The target is 3-hydroxyacyl-[acyl-carrier-protein] dehydratase.

Target sequence: MKDIESLLPHRKPFLFVDEIIRADEEGSESRYTFKPEEFFFKGHFPEYPVVPGVVLVETMAQAGGAALSSMGKFGNGALFFLATVDKVKLRAQVRPGDTVRIEVKNLRVSSQMIKQSGKIYVDDAVAAEAEWMCLVGKA

Starting minibinder: GMFERLMEVLAENLDPQHFSFMYLMVIMLMDSLAALKAMDPDIDVEMSVSMEVDGKEFAVKITYKDGKLTFEFSSDNGEEIFRVEQ

The predicted pose of the binder on its target:
């Protein structure tokens, strides 16, 4: 947990990675548990709390970025600006208390941009998948 | 305005759940654009979001080039192109 905050500029309540399980040149595997007290559940939706699809995309992008940082690809001041999100499929809902497994593939990585694809699993089922590109900047 | 026109077209083509996703993603991309412009006022960038719903692809493209902002919406199943520039 303290290791993740050394890898990303994000902090609670907008940090959605608990642990990087595996990271290599081809991709990564990460984990996060969505707690009932996450800020978005209060409004999305009060009678039917579910993780917003945009948060699932953010979760995958954070996991992919953290994994690359853990491999020494970027400095501690790096910022990632989501520019392209393609091929999004929202297959199942993710609920309070769910632990997700995040699988990311590195499609193209340079000092100025990251292109990755990913899937979020709840148990054995894919809940969401996407392909994305972030531009890399320094604060 | 142009954003409201885009939202009307999205609402006509997407169910409420997928509309909400697309709407929020467009807002997130516009926020990224604002940050990028603050860092480089002369930036040219092409941003996009696409999703697949029942085998059909829906996409929004946001282009900021030469200081001009363009929104495009398309669907592969009927090739509907909505385009507006400001």
């Amino acid at each position: 947990m303290k290791d993740i905050e050394s890898l990303l500029p994000h902090r609670k309540p907008f940090l959605f990675v608990d642990e990087i399980i595996r990271a290599d040149e081809e991709g990564s595997e990460s984990r996060y548990t969505f707690k009932p007290e996450e800020f978005f559940f209060k409004g999305h939706f009060p009678e039917y709390p579910v993780v917003p699809g945009v948060v699932l995309v953010e979760t995958m992008a954070q996991a992919g970025g953290a994994a690359l940082s853990s491999m020494g690809k970027f400095g501690n001041g790096a910022l990632f600006f989501l520019a392209t999100v393609d091929k999004v499929k929202l297959r199942a809902q993710v609920r309070p208390g769910d632990t997700v497994r995040i699988e990311v593939k590195n499609l193209r990585v340079s000092s100025q941009m990251i292109k990755q694809s990913g899937k979020i699993y709840v148990d054995d089922a894919v809940a969401a998948e996407a392909e994305w590109m972030c531009l890399v900047g320094k604060a | 305005g142009m954003f409201e026109r885009l939202m009307e077209v999205l609402a006509e083509n997407l169910d409420p759940q997928h509309f909400s996703f697309m709407y929020l993603m467009v807002i997130m991309l516009m926020d990224s654009l604002a940050a990028l412009k603050a860092m480089d006022p002369d930036i040219d960038v092409e941003m996009s979001v696409s999703m697949e719903v029942d085998g059909k692809e829906f996409a929004v493209k946001i282009t900021y080039k030469d200081g001009k902002l363009t929104f495009e919406f398309s669907s592969d199943n009927g090739e509907e192109i909505f385009r507006v520039e400001q």

All structures here are predicted, and the binding verdicts are computed from them rather than measured.

In the first trial, do S48H and S50W make a better or a worse predicted binder? A worse one. Both serines sit in the binder's first strand, which pairs with the target backbone from A83 to V88, and both hydrogen-bond to target D86. After the edits, the binder cannot be placed reliably. Bulky rings may disrupt the pairing, though neither edit is tested alone. The parent sequence, meaning the best design so far, stays unchanged.

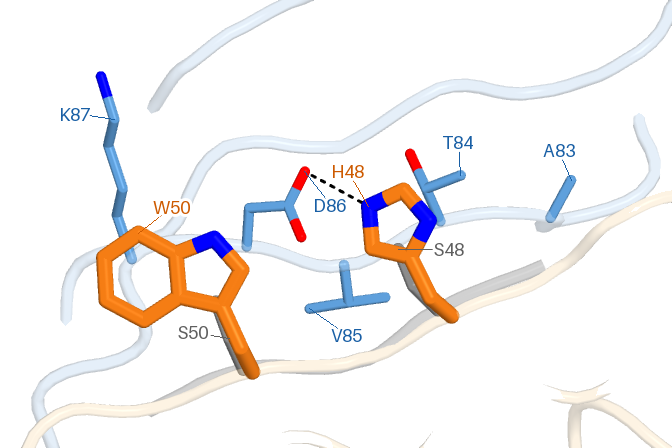
S48H and S50W near target A83 to K87, with old side chains gray, new ones orange and target residues blue. These views use one predicted model apiece and draw its polar contacts as dashes; the text counts only contacts that most of the models share.

Is L36F predicted to raise affinity? No, it stays about the same. In the binder's second helix, L36 rests against target F81 and L135. Phenylalanine keeps both and reaches target A83, while binder M28 loses target V54. Either hydrophobic side chain seems to suit this patch, and the parent sequence keeps leucine.

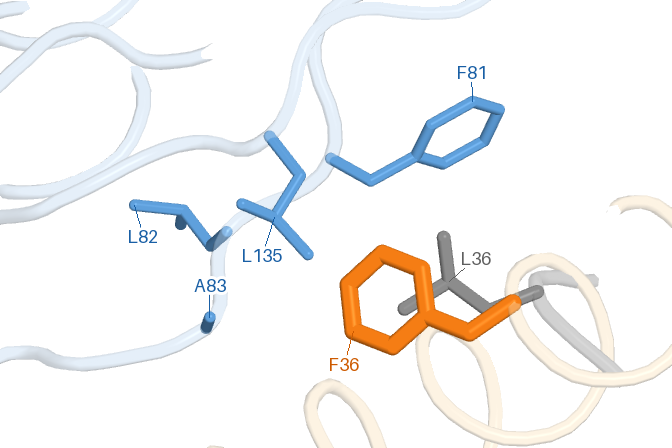
L36F beside target F81, A83 and L135.

Would F21Y with S48L be a gain or a loss for predicted binding? A large loss, so neither is kept. F21, in the binder's second helix, nestles among target G53, V54, V57, V88 and L90. The edited binder has no dependable pose. Tyrosine may bury a hydroxyl in that nonpolar pocket, or leucine may crowd the paired strands.

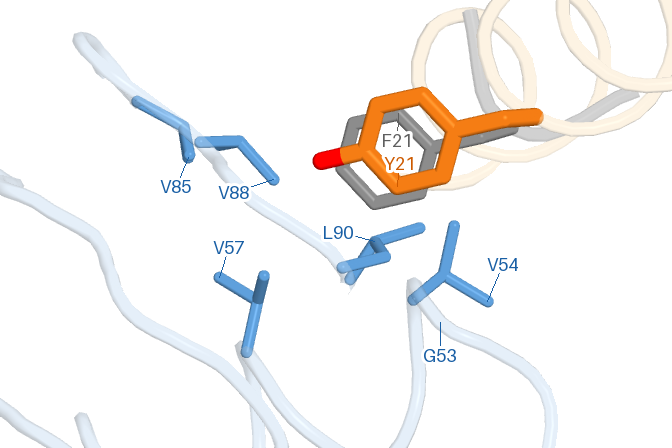
F21Y among target G53, V54, V57, V88 and L90.

Does predicted binding survive F21Y and S50K intact? No, it weakens sharply, and both are dropped. The binder's placement is again uncertain, so there are no new contacts to interpret. Two large losses cast suspicion on F21Y, but each includes a strand edit too.

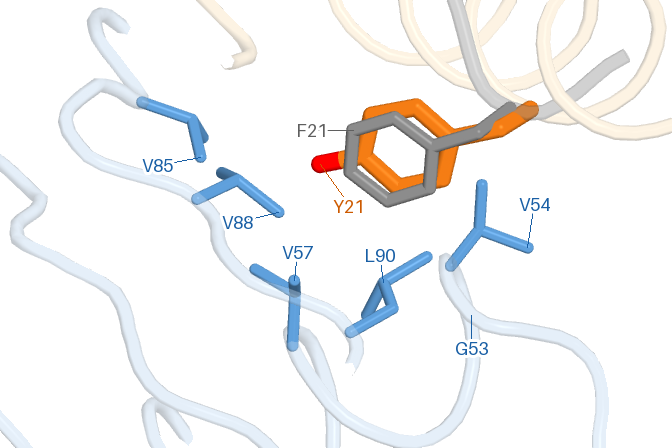
F21Y with target V54, V57, V85 and V88.

Does S32N make a better or a worse predicted binder? A better one. S32, in the binder's second helix, hydrogen-bonds to the backbone of target L82. Asparagine preserves that bond and also lies against target F81, so its extra reach plausibly explains the gain. S32N enters the parent sequence.

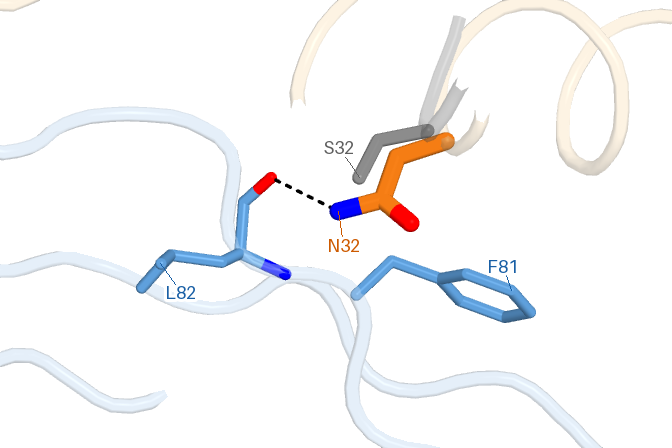
S32N beside target F81 and L82.

Are S20R and M51V expected to raise affinity? Yes, predicted affinity improves, and both carry forward. Binder S20, in the second helix, has no lasting target contact, whereas arginine reaches target F45. On the binder's strand, valine touches target V88 as methionine does. Binder S50 loses its bond to target D86 and its backbone pairing with target K87, while binder S48 bonds to that aspartate. The added helix contact may help, but the edits cannot be credited separately.

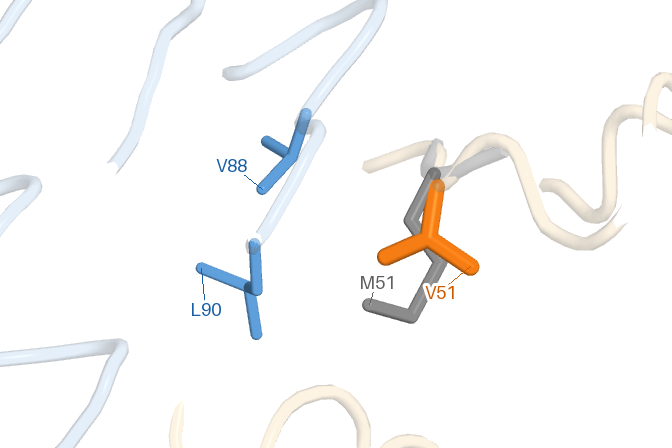
M51V near target V88 and L90.

Would L24D with S48G be a gain or a loss for modelled binding? A gain, and both join the parent sequence. Aspartate, in the binder's second helix, retains leucine's contact with target V54, which binder M28 now touches too. Glycine gives up the bond to target D86 but keeps the backbone pairing with target A83 and V85. A smaller residue may let the strands settle together, though the contacts offer no clear explanation.

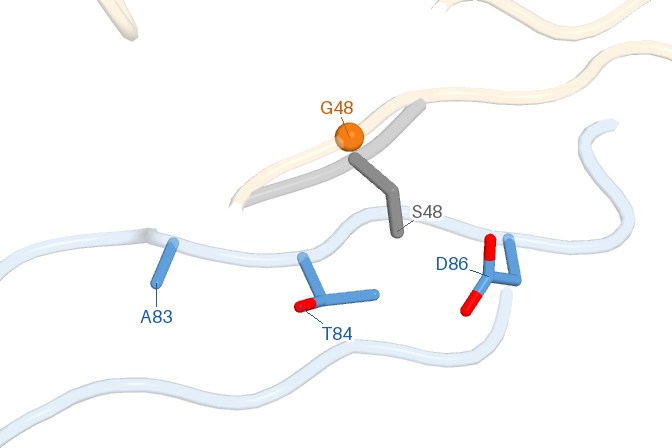
S48G opposite target A83, T84 and D86.

Does predicted binding hold up under L29Q and S50R? No, it falls steeply, and neither is kept. L29, in the binder's second helix, sits against target L82 and A83; glutamine trades that packing for a hydrogen bond to the latter's backbone. Binder R50 forms a salt bridge with target D86 but loses serine's bond to the backbone of target K87. The new polar contacts apparently cannot make up for what is removed.

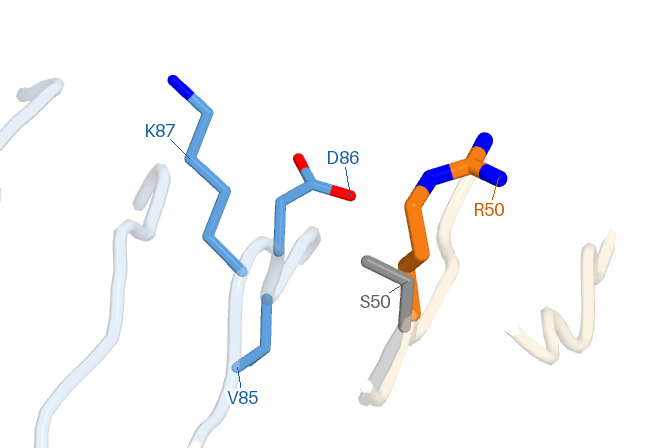
S50R beside target V85, D86 and K87.

Do D24Y and S50Y make a better or a worse predicted binder? A far worse one, so the parent sequence stands. Binder Y24 still touches target V54. Binder Y50 lies against target T84 and D86 but loses serine's bonds to the backbone of target K87 and V88. Binder F21, M28 and M39 also lose contacts, suggesting that the added bulk shifts the interface.

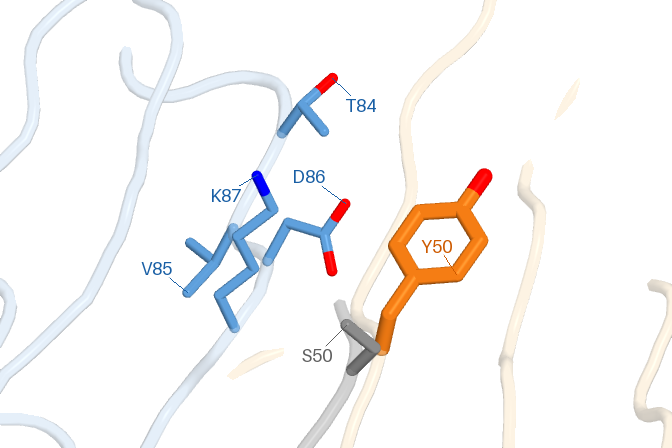
S50Y alongside target T84 to K87.

Are L29R and M47F predicted to raise affinity? No, they reduce it greatly and are discarded. Binder R29 touches target L82 and bonds to its backbone, but lacks leucine's contact with target A83. In the binder's first strand, F47 meets that alanine just as methionine does. A charge in a hydrophobic seam is a plausible cause, though this trial cannot separate the edits.

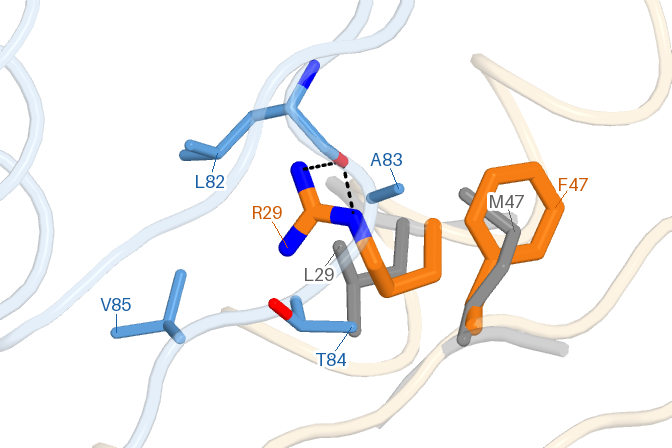
L29R and M47F near target L82 to V85.

Would S75L be a gain or a loss for predicted binding? Neither one. This position in the binder's third strand makes no sustained target contact with either side chain, which probably explains the indifference. Binder M25 picks up target V57 without evident benefit, and serine stays.

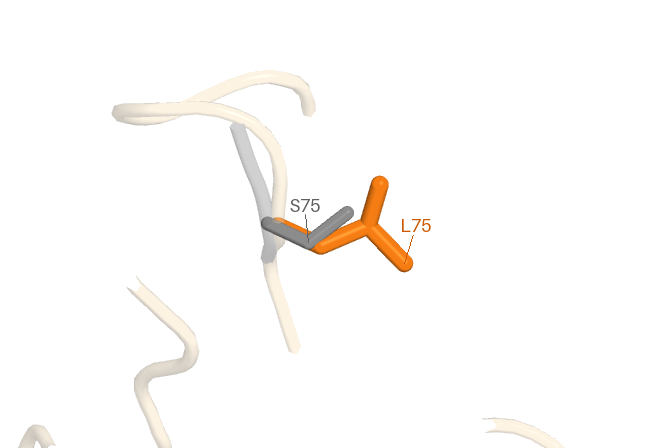
S75L, with no target residue close enough to draw.

Does modelled binding survive M28Y and N32T intact? Yes, it remains comparable. In the binder's second helix, Y28 keeps methionine's contact with target V54, adds target L82 and E58, and hydrogen-bonds to that glutamate. Binder T32 preserves asparagine's contacts, while binder M39 loses target G137. Extra contacts need not mean improvement, and neither edit is adopted.

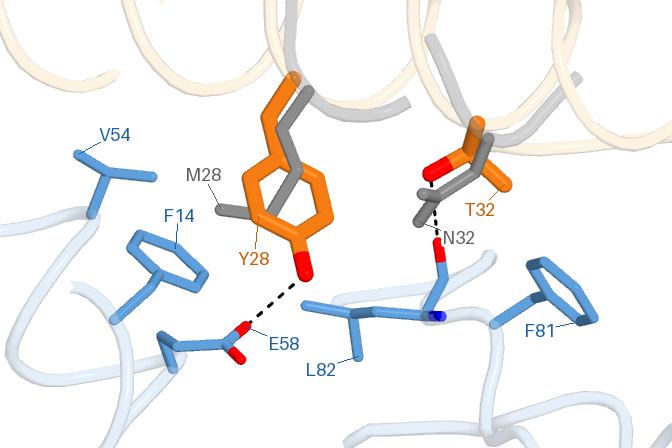
M28Y and N32T among target V54, E58, F81 and L82.

Do E8R and V45I make a better or a worse predicted binder? A better one, and both carry forward. V45, in the binder's first strand, only grazes target L135, whereas the longer isoleucine packs against it. Position 8, in the binder's first helix, has no stable target contact before or after. Fuller hydrophobic packing is the simplest reading, but the charge reversal may contribute.

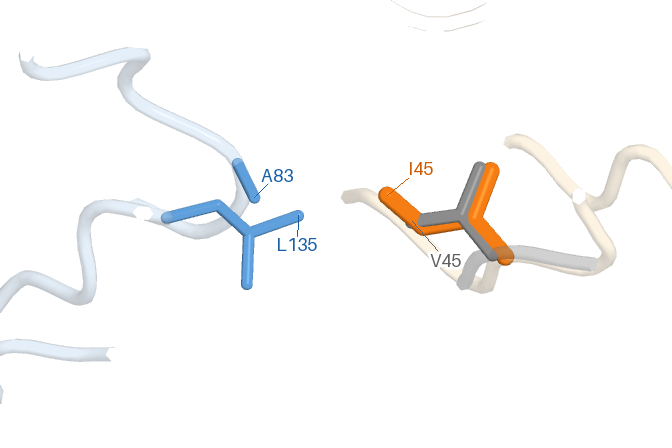
V45I near target A83 and L135.

Is L29R alone expected to raise affinity? No, predicted affinity drops sharply, so leucine stays. Arginine keeps the contacts with target L82 and A83 and adds a bond to the former's backbone, while binder N32 loses target F81. This edit is thus sufficient for a large loss, probably because burying a charge costs more than the hydrogen bond returns.

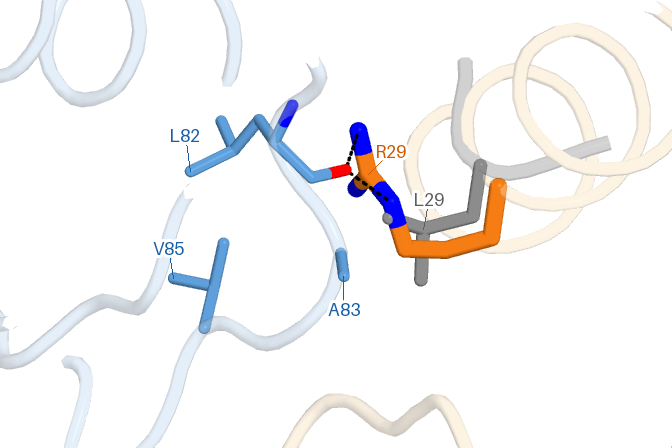
L29R beside target L82, A83 and V85.

Would L36D with S50E be a gain or a loss for predicted binding? A loss, and both are rejected. Binder D36 scarcely reaches target F81 and L135, which leucine covers. Binder E50 gains backbone pairing with target K87 but brings a negative charge close to target D86. Lost packing and repulsion could each be responsible.

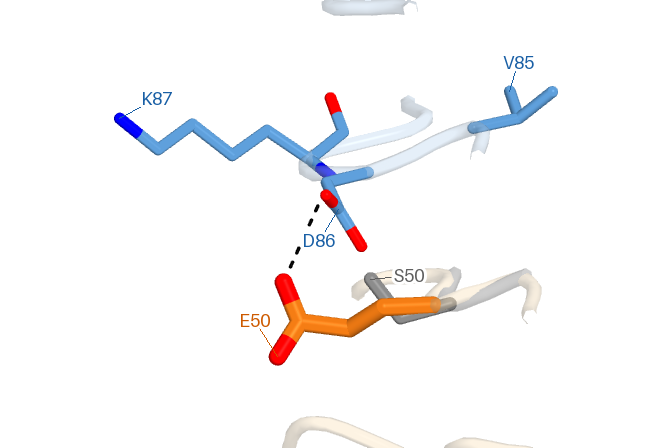
S50E next to target V85, D86 and K87.

Does predicted binding come through R20L and V49W intact? No, it weakens greatly, and the parent sequence stands. Binder L20 keeps arginine's contact with target F45. On the binder's first strand, W49 presses against target V85, which valine only brushes. These contacts do not explain the loss; tryptophan's bulk or the missing charge may matter.

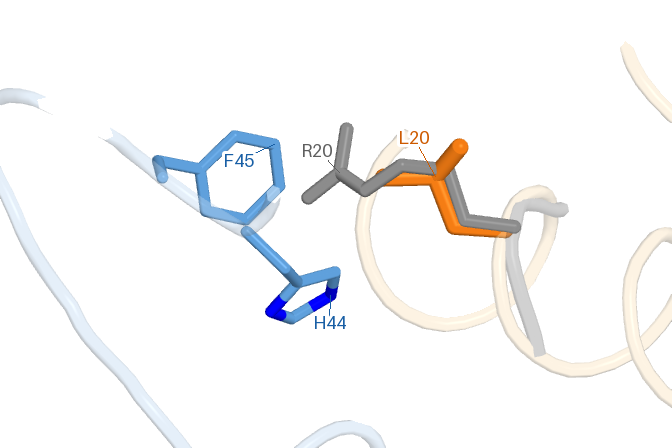
R20L near target H44 and F45.

The best design carries E8R, S20R, L24D, S32N, V45I, S48G and M51V. Its interface is modelled with confidence, and it is predicted to bind far better than the start.

Final sequence: GMFERLMRVLAENLDPQHFRFMYDMVIMLMDNLAALKAMDPDIDIEMGVSVEVDGKEFAVKITYKDGKLTFEFSSDNGEEIFRVEQ

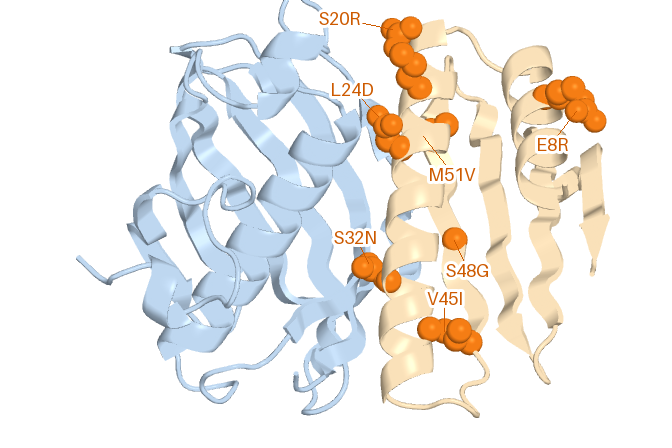
The final complex, with the target pale blue, the binder pale orange and changed side chains as orange spheres.

Against this target, the predictions favor a largely hydrophobic helix face beside a strand that pairs with the target backbone. On the binder's helix, they favor F21 in the pocket around target V57 and V88, methionines against target V54, leucine at 29, and leucine or phenylalanine at 36. Binder position 32 suits a compact polar side chain that bonds to the backbone of target L82 while touching target F81. Binder R20 and D24 are also favored, though each is supported only as part of a pair.

On the binder's strand, paired edits favor I45 against target L135, glycine at 48, serine at 50 and V51 against target V88, while the unedited E52 forms a salt bridge with target K89. The clearest thing to avoid is arginine at binder position 29. With less certainty, the predictions also disfavor tyrosine at 21, glutamine at 29, aspartate at 36, and large or charged replacements along binder positions 48 to 50.